The target was a disease resistance protein from Morus notabilis.

Target sequence: MPCLHSLKITKCHNLEKLPDFLQMTPLQNLSIKKSKILQRNVRKGTGKEWYKIFHVPNIQINKKYVQKNGVWIQKDESDDGETSSSE

Starting minibinder sequence: MLSEKEQKSFDKAEKIFRLFLRENGFKIKLVSSESFDEKDKIIFISKYQVSPNKIIRVISEVSKNGDGTIDSIYFEEIN

Predicted complex (target, then binder):
Amino acid sequence: MPCLHSLKITKCHNLEKLPDFLQMTPLQNLSIKKSKILQRNVRKGTGKEWYKIFHVPNIQINKKYVQKNGVWIQKDESDDGETSSSE
Amino acid sequence: MLSEKEQKSFDKAEKIFRLFLRENGFKIKLVSSESFDEKDKIIFISKYQVSPNKIIRVISEVSKNGDGTIDSIYFEEIN
Repeated sequence: MPCLHSLKITKCHNLEKLPDFLQMTPLQNLSIKKSKILQRNVRKGTGKEWYKIFHVPNIQINKKYVQKNGVWIQKDESDDGETSSSE
Repeated sequence: MLSEKEQKSFDKAEKIFRLFLRENGFKIKLVSSESFDEKDKIIFISKYQVSPNKIIRVISEVSKNGDGTIDSIYFEEIN
């Protein structure tokens, strides 16, 4: 297992996926900037690559934390996002 | 001058670069590789051709007192 502390990715417009080994890497810091496809694929809830990085304590997308100190930072425009779903 | 430990750490980092790029379907070719010996770390700069007009620069920092630990890896397209 590679032991990797920090990973930064910028201007990688054609990257779509992260390596599977990231799930098992004690990565502490992840920063993704100007990488539109990868940014979409790592979104919590909708991104197919999120499962590879949810354990990373500090995640920044375009210089904004989406997860800090292990706590996901929600940027939902609705404060009632936990309202019961309609049937 | 790289120690045996430092060379092993770079080899691990290179496997990471190559795996990362291959999983994304890139045909990769190493264009250049440089190293800079700092007091407490070694900095490796590698450039990979991933398409005719795109180079990805990979910068890795390896601690001299680590047991094969890679402190950071940075990927950037430079075209």

All structures and binding outcomes described here were computed, and none should be taken as an experimental finding.

## Trial 1

The binder swaps Phe26Tyr and Tyr74Ser moved predicted binding upward from the starting design. In a binder loop, Tyr26 lay against the target's Asn14 and Leu15, as phenylalanine had. On the fourth strand, Ser74 gave up the tyrosine's packing with target Lys8 and Thr10, only grazing Lys8. The contacts did not explain the gain. This variant became the parent, the design on which further swaps were made.

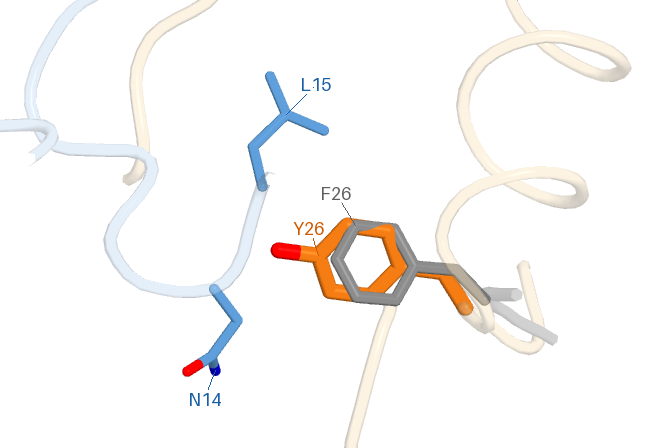
Phe26Tyr beside target Asn14 and Leu15, with the old side chain in gray, the new one in orange and target residues in blue. Each close-up shows one of several predicted models, with close polar atoms joined by dashes; the text goes by what most predictions agree on, which may be fewer bonds.

## Trial 2

When Phe20Val and Phe75Gln were made, predicted recognition of the target deteriorated sharply. On the first helix, the smaller Val20 still reached target Leu15 and Pro19 but missed Leu18. On the fourth strand, Gln75 kept the backbone hydrogen bonds to target Lys8 and Thr10 but lost the ring's contact with Leu7 and Ile9. A polar amide may have been poorly suited to these nonpolar neighbours.

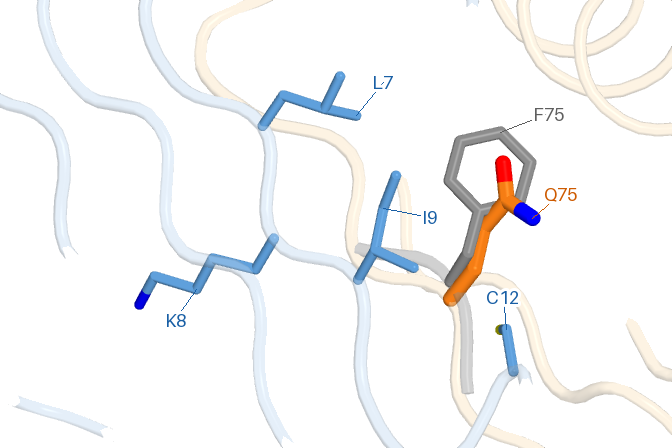
Phe75Gln with target Leu7, Lys8, Ile9 and Cys12.

## Trial 3

Judged against the parent, Ser72Trp and Glu76Thr conferred diminished predicted binding. Both lay on the fourth strand. Trp72 rested against target Ser6, which serine had only brushed, whereas the short Thr76 retreated from Thr10. The large new ring perhaps offered too little to offset the loss of glutamate's reach and charge.

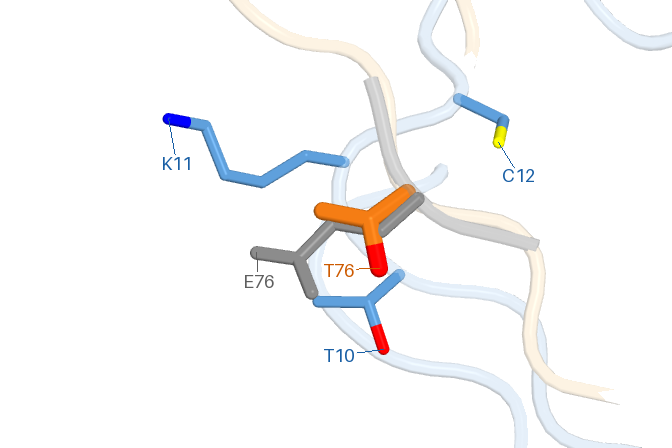
Glu76Thr with target Thr10, Lys11 and Cys12.

## Trial 4

With Phe20Tyr and Phe75Trp, the binder was expected to bind far less tightly. Tyr20 retained target Leu15, Leu18 and Pro19 and added Lys17, while Trp75 preserved the contacts with Leu7 and Ile9 and the backbone bonds. Little was visibly lost, though the larger rings may have crowded the nonpolar surface they shared.

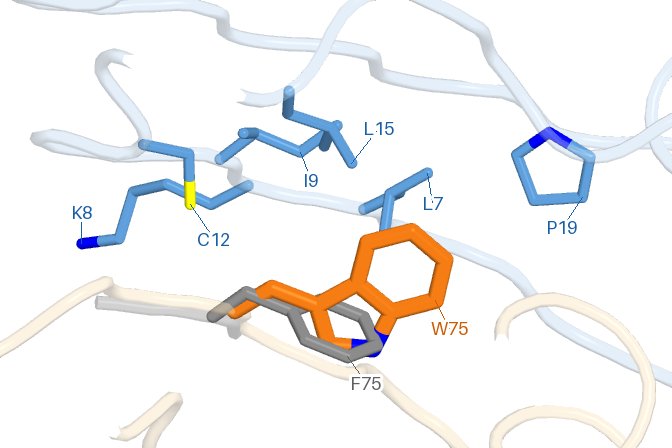
Phe75Trp with target Leu7, Ile9, Leu15 and Pro19.

## Trial 5

The Ile73Tyr and Glu77Leu mutant looked like a long step backward in the predictions. Tyr73, on the fourth strand, still met target Leu4 and Leu7 and bonded through its backbone to Ser6 and Lys8. Further along, Leu77 stayed beside target Lys11 but lost the backbone bond to Thr10. The ring may have fitted poorly, or the end of the strand may have needed a polar residue.

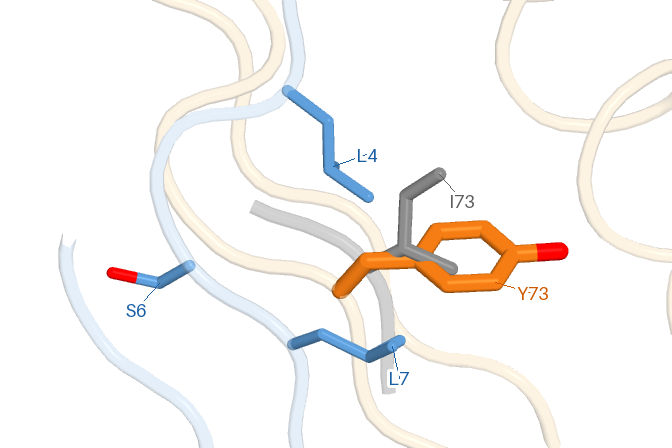
Ile73Tyr with target Leu4, Ser6 and Leu7.

## Trial 6

Once Glu23Lys, Asn24Phe and Phe75Arg were introduced, expected binding fell far below the parent's. The complex could not be modelled reliably, so the new contacts were unknown. In the parent's first helix, Glu23 had only skimmed target Lys17, but Asn24 had hydrogen-bonded to the backbone of Glu16 and Lys17, which a phenylalanine side chain cannot do. Arg75 would also have brought a charge toward the target's nonpolar Leu7 and Ile9.

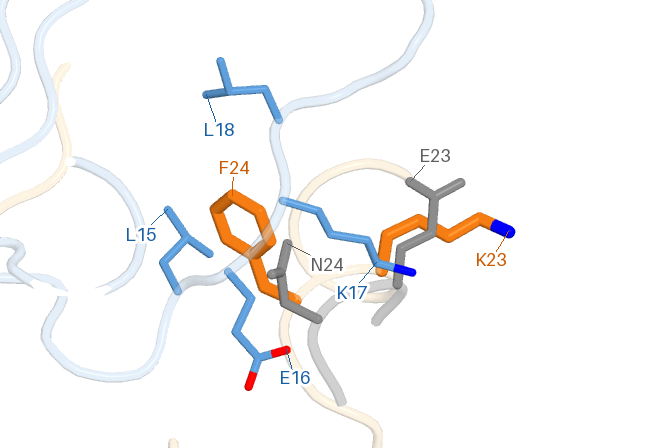
Asn24Phe and Glu23Lys, with the variant overlaid on the parent's pose, beside target Leu15, Glu16, Lys17 and Leu18.

## Trial 7

For Thr69Ile with Glu77Asp, the direction of predicted binding was downward. In the loop before the fourth strand, threonine had lain against target Cys3, whereas Ile69 only glanced off Cys3 and His5. Asp77 kept both the backbone bond to target Thr10 and the contact with Lys11. The visible change was thus mainly at the loop, although either swap could have been responsible.

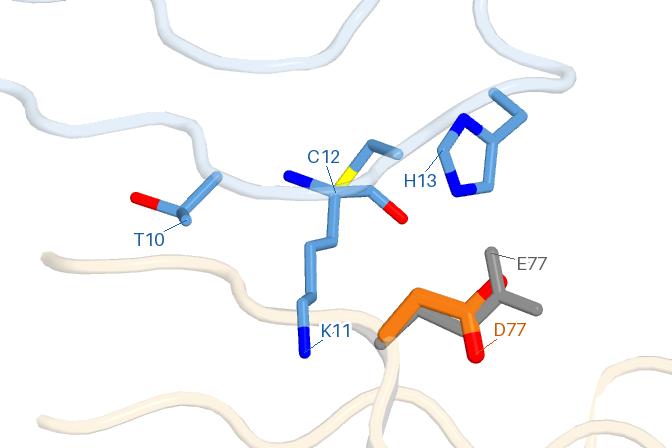
Glu77Asp with target Thr10, Lys11, Cys12 and His13.

## Trial 8

On making Ser74Asp and Glu76Asn, modelled recognition of the target deteriorated. Asp74 made fuller contact with target Lys8 than serine had, but Asn76 only brushed Thr10 and Lys11. As with threonine earlier, a shorter, neutral residue at binder position 76 accompanied a loss, which an acid beside Lys8 did not rescue.

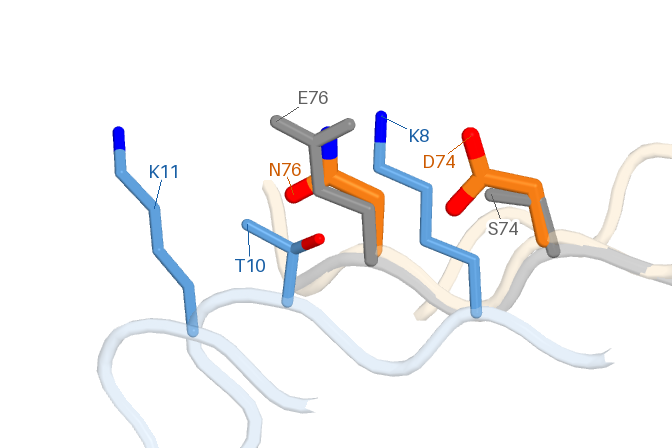
Glu76Asn and Ser74Asp with target Lys8, Thr10 and Lys11.

## Trial 9

Relative to the parent, Lys12Gly, Leu19Asn and Phe20Met conferred improved predicted binding. All lay in the first helix. Gly12 came just within reach of target Pro2, and position 19 had no stable contact before or after. Met20 held target Leu15 and Pro19 but released Leu18, while the binder's Ile16 gained Pro19. Valine had lost Leu18 too, so that contact did not distinguish the outcomes. Flexible methionine may have let the helix settle better, but no swap was tested alone. All three were carried forward.

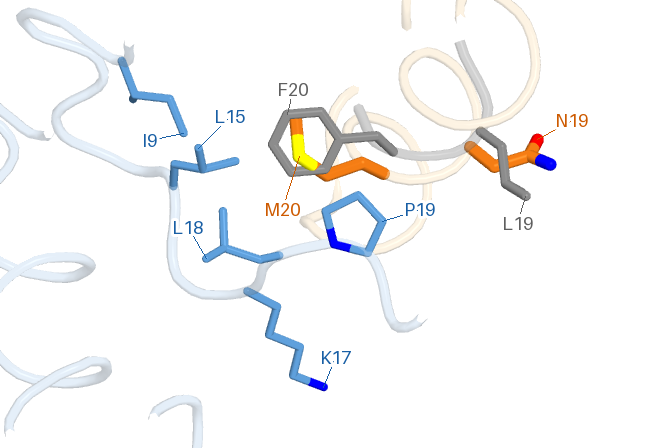
Phe20Met and Leu19Asn with target Ile9, Leu15, Lys17, Leu18 and Pro19.

## Trial 10

With Asn24Thr, Asp71Glu and Glu76Tyr, much weaker binding was expected. Thr24 touched target Leu15 but lost Lys17 and the hydrogen bonds to the Glu16 and Lys17 backbone. Glu71, on the fourth strand, retained its backbone bond to target Ser6. Tyr76 kept Thr10 but forfeited the salt bridge that Glu76 made with target Lys11 in this parent. Losing polar anchors on both helix and strand plausibly explained the decline.

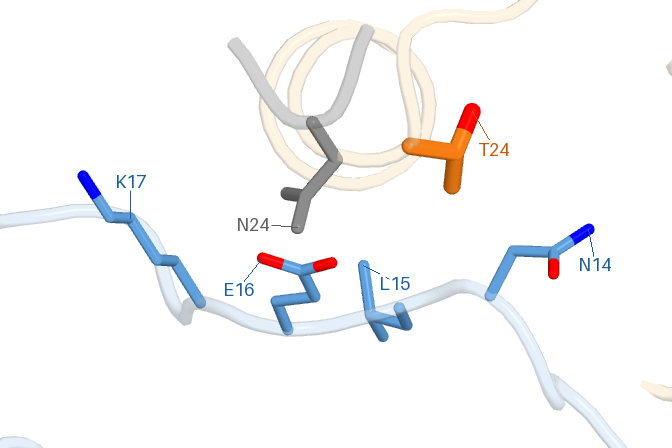
Asn24Thr with target Asn14, Leu15, Glu16 and Lys17.

## Trial 11

The Lys54Glu and Phe75His mutant appeared to be a major setback in the modelling. On the third strand, position 54 only grazed target Asn14 with either charge. His75 lost contact with target Leu7 and Ile9, along with the backbone bond to Lys8. Its polar ring was the likelier cause, though the charge reversal could not be excluded.

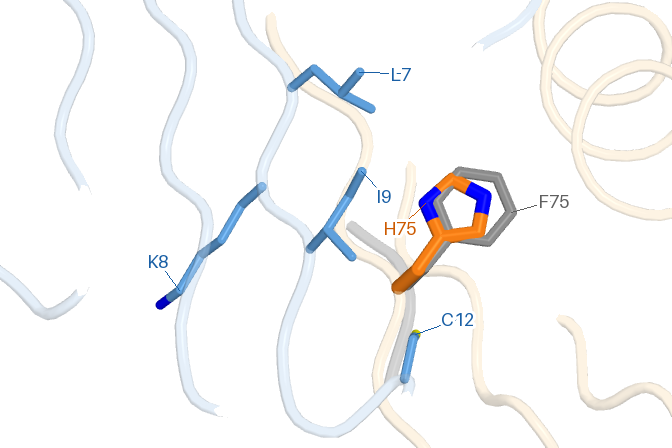
Phe75His with target Leu7, Lys8, Ile9 and Cys12.

## Trial 12

For the variant carrying Phe17Tyr, Tyr26Phe and Ser74Tyr, expected binding decreased steeply from the parent's level. Phe17, in the first helix, had nestled against target Leu4, Leu7 and Pro19, but Tyr17 made no lasting contact, perhaps because its hydroxyl did not suit that nonpolar patch. The other swaps reversed the first trial, restoring contact with target Leu15 from position 26 and with Lys8 and Thr10 from position 74, and may have undone that trial's gain.

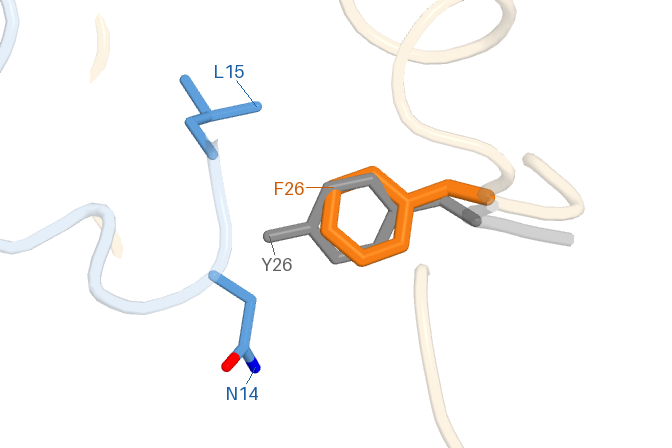
Tyr26Phe with target Asn14 and Leu15.

## Trial 13

Ile70Glu and Glu76Leu sent predicted binding sharply downward. At the start of the fourth strand, Ile70 had rested on target Leu4 and formed backbone bonds with Cys3 and His5. Glu70 kept only a faint touch on His5, suggesting that a charge there unseated the strand's end. Leu76 remained against target Thr10 and Lys11 but could not form the salt bridge.

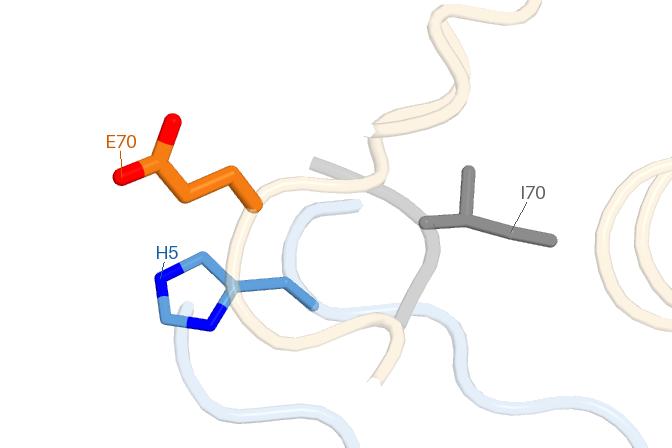
Ile70Glu beside target His5, with the parent overlaid on the variant's pose.

## Trial 14

When Ile16Arg and Tyr26Gln were made, recognition of the target was predicted to decline. Ile16, in the first helix, had spanned target Pro2, Pro19 and Phe21, whereas Arg16 kept only Phe21. Gln26 drew back from target Asn14. A compact hydrocarbon side chain probably suited the proline rings better than a long, charged one.

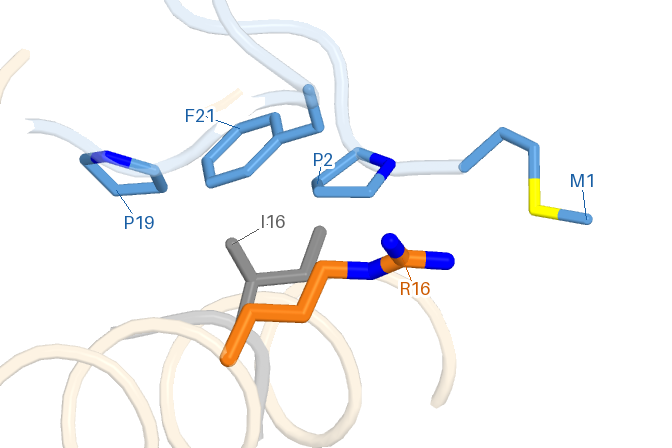
Ile16Arg with target Met1, Pro2, Pro19 and Phe21.

## Trial 15

Compared with the parent, Ile73Leu and Glu76Arg gave diminished binding in the model. Leu73 reproduced isoleucine's contacts with target Leu4 and Leu7 and its backbone bonds. Arg76 kept target Thr10 but lost Lys11, whose positive charge it would be expected to repel. This was the more visible defect, although leucine is also less inclined than isoleucine to form a strand.

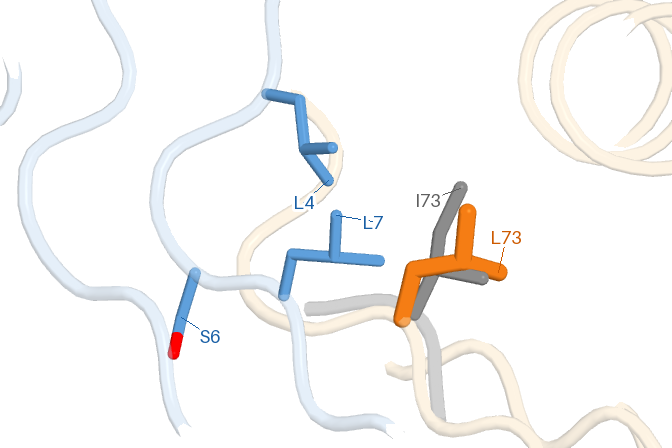
Ile73Leu with target Leu4, Ser6 and Leu7.

## Trial 16

With Phe75Leu and Glu77Gln, the binder was expected to bind more tightly. Leu75 kept the backbone bonds to target Lys8 and Thr10 without the ring's packing against Leu7 and Ile9. Gln77 stayed beside target Lys11 and exchanged a hydrogen bond to the His13 backbone for one between its own backbone and that of Thr10. Ring contact at position 75 was therefore dispensable, and the earlier losses may instead have reflected polarity or excess bulk. The pair, whose contributions were not separated, entered the parent.

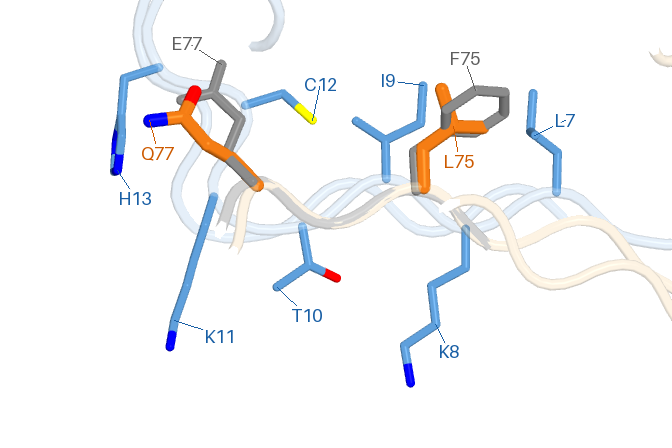
Phe75Leu and Glu77Gln along the target segment from Leu7 to His13.

## Trial 17

The Ile70Val, Asp71His and Ser74Gly mutant looked like a step backward in predicted binding. Val70 retained target Cys3 and Leu4, while the backbone bond to His5 passed to the binder's His71, which also held Ser6. Gly74, like serine, only skimmed target Lys8. These small shifts explained little, although glycine may have made the strand too flexible.

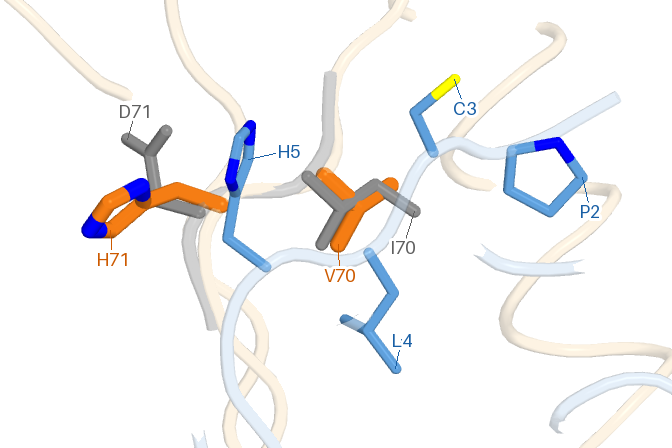
Ile70Val and Asp71His with target Pro2, Cys3, Leu4 and His5.

## Trial 18

Once Ile56Arg and Ile73Val were included, binding was expected to decrease relative to the parent. Arg56, on the third strand, reached target Cys12 more fully, and Val73 preserved isoleucine's contacts. However, the binder's first helix slipped, with Ala13, Phe17 and Met20 losing target Pro2, Pro19 and Leu15, respectively. Either swap may have altered how helix and sheet sat together against the target.

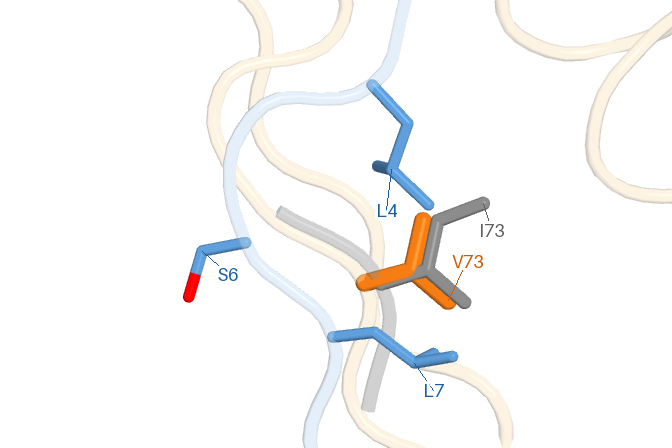
Ile73Val with target Leu4, Ser6 and Leu7.

## Trial 19

For Gly12Trp, Lys54Gln and Leu75Gln together, predicted binding moved steeply downward. Trp12 lay against target Pro2 and Phe21, but the binder's Ala13 and Ile16 lost Pro2 and Phe17 lost Pro19, as though the large ring had displaced the helix. Position 54 remained marginal to target Asn14. Gln75 kept its backbone bonds and added target Cys12, yet again placed a polar group near a nonpolar surface.

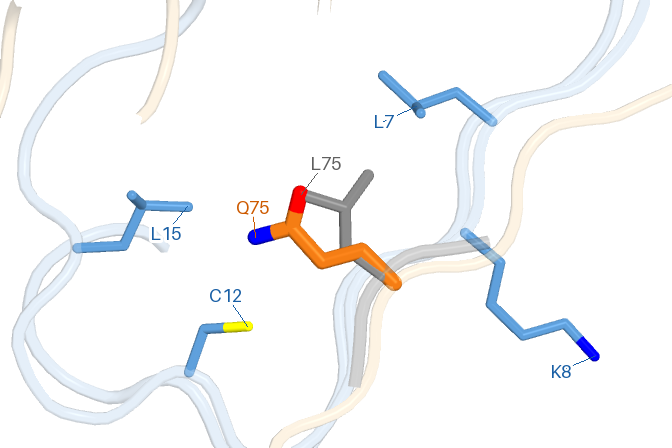
Leu75Gln with target Leu7, Lys8, Cys12 and Leu15.

## The final design and the target's preferences

The best design came from trial 16 and was predicted to bind far better than the start, with a confidently modelled interface. It carried Lys12Gly, Leu19Asn, Phe20Met, Phe26Tyr, Tyr74Ser, Phe75Leu and Glu77Gln.

Final sequence: MLSEKEQKSFDGAEKIFRNMLRENGYKIKLVSSESFDEKDKIIFISKYQVSPNKIIRVISEVSKNGDGTIDSISLEQIN

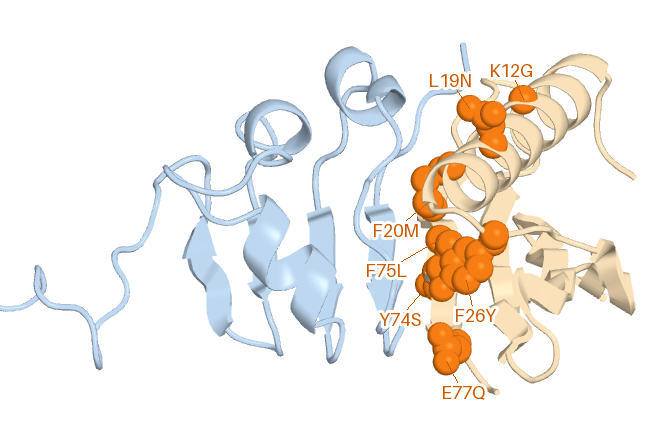
The final complex, with the target in pale blue, the binder in pale orange and side chains that differ from the start as orange spheres.

Because swaps were always combined, preferences at single positions remained inferences. The predictions favored a binder strand, from position 70 to 77, paired through its backbone with the target between Cys3 and Thr10. It did best with isoleucine at 70 and 73, facing target Leu4 and Leu7, a small serine at 74, and a nonpolar residue of moderate size, such as leucine, at 75. Glutamate suited position 76 near target Lys11, although its salt bridge was absent from the final model, and polar glutamine suited position 77.

On the helix, the predictions favored nonpolar Ala13, Ile16, Phe17 and Met20 over the target surface formed by Pro2, Leu4, Leu7, Leu15, Leu18, Pro19 and Phe21, with Asn24 bonding to the backbone of target Glu16 and Lys17. They weighed against charge at binder positions 16 and 70, polar side chains at 75, larger rings at 12, 17, 20, 73 and 75, and replacement of Asn24 or Glu76.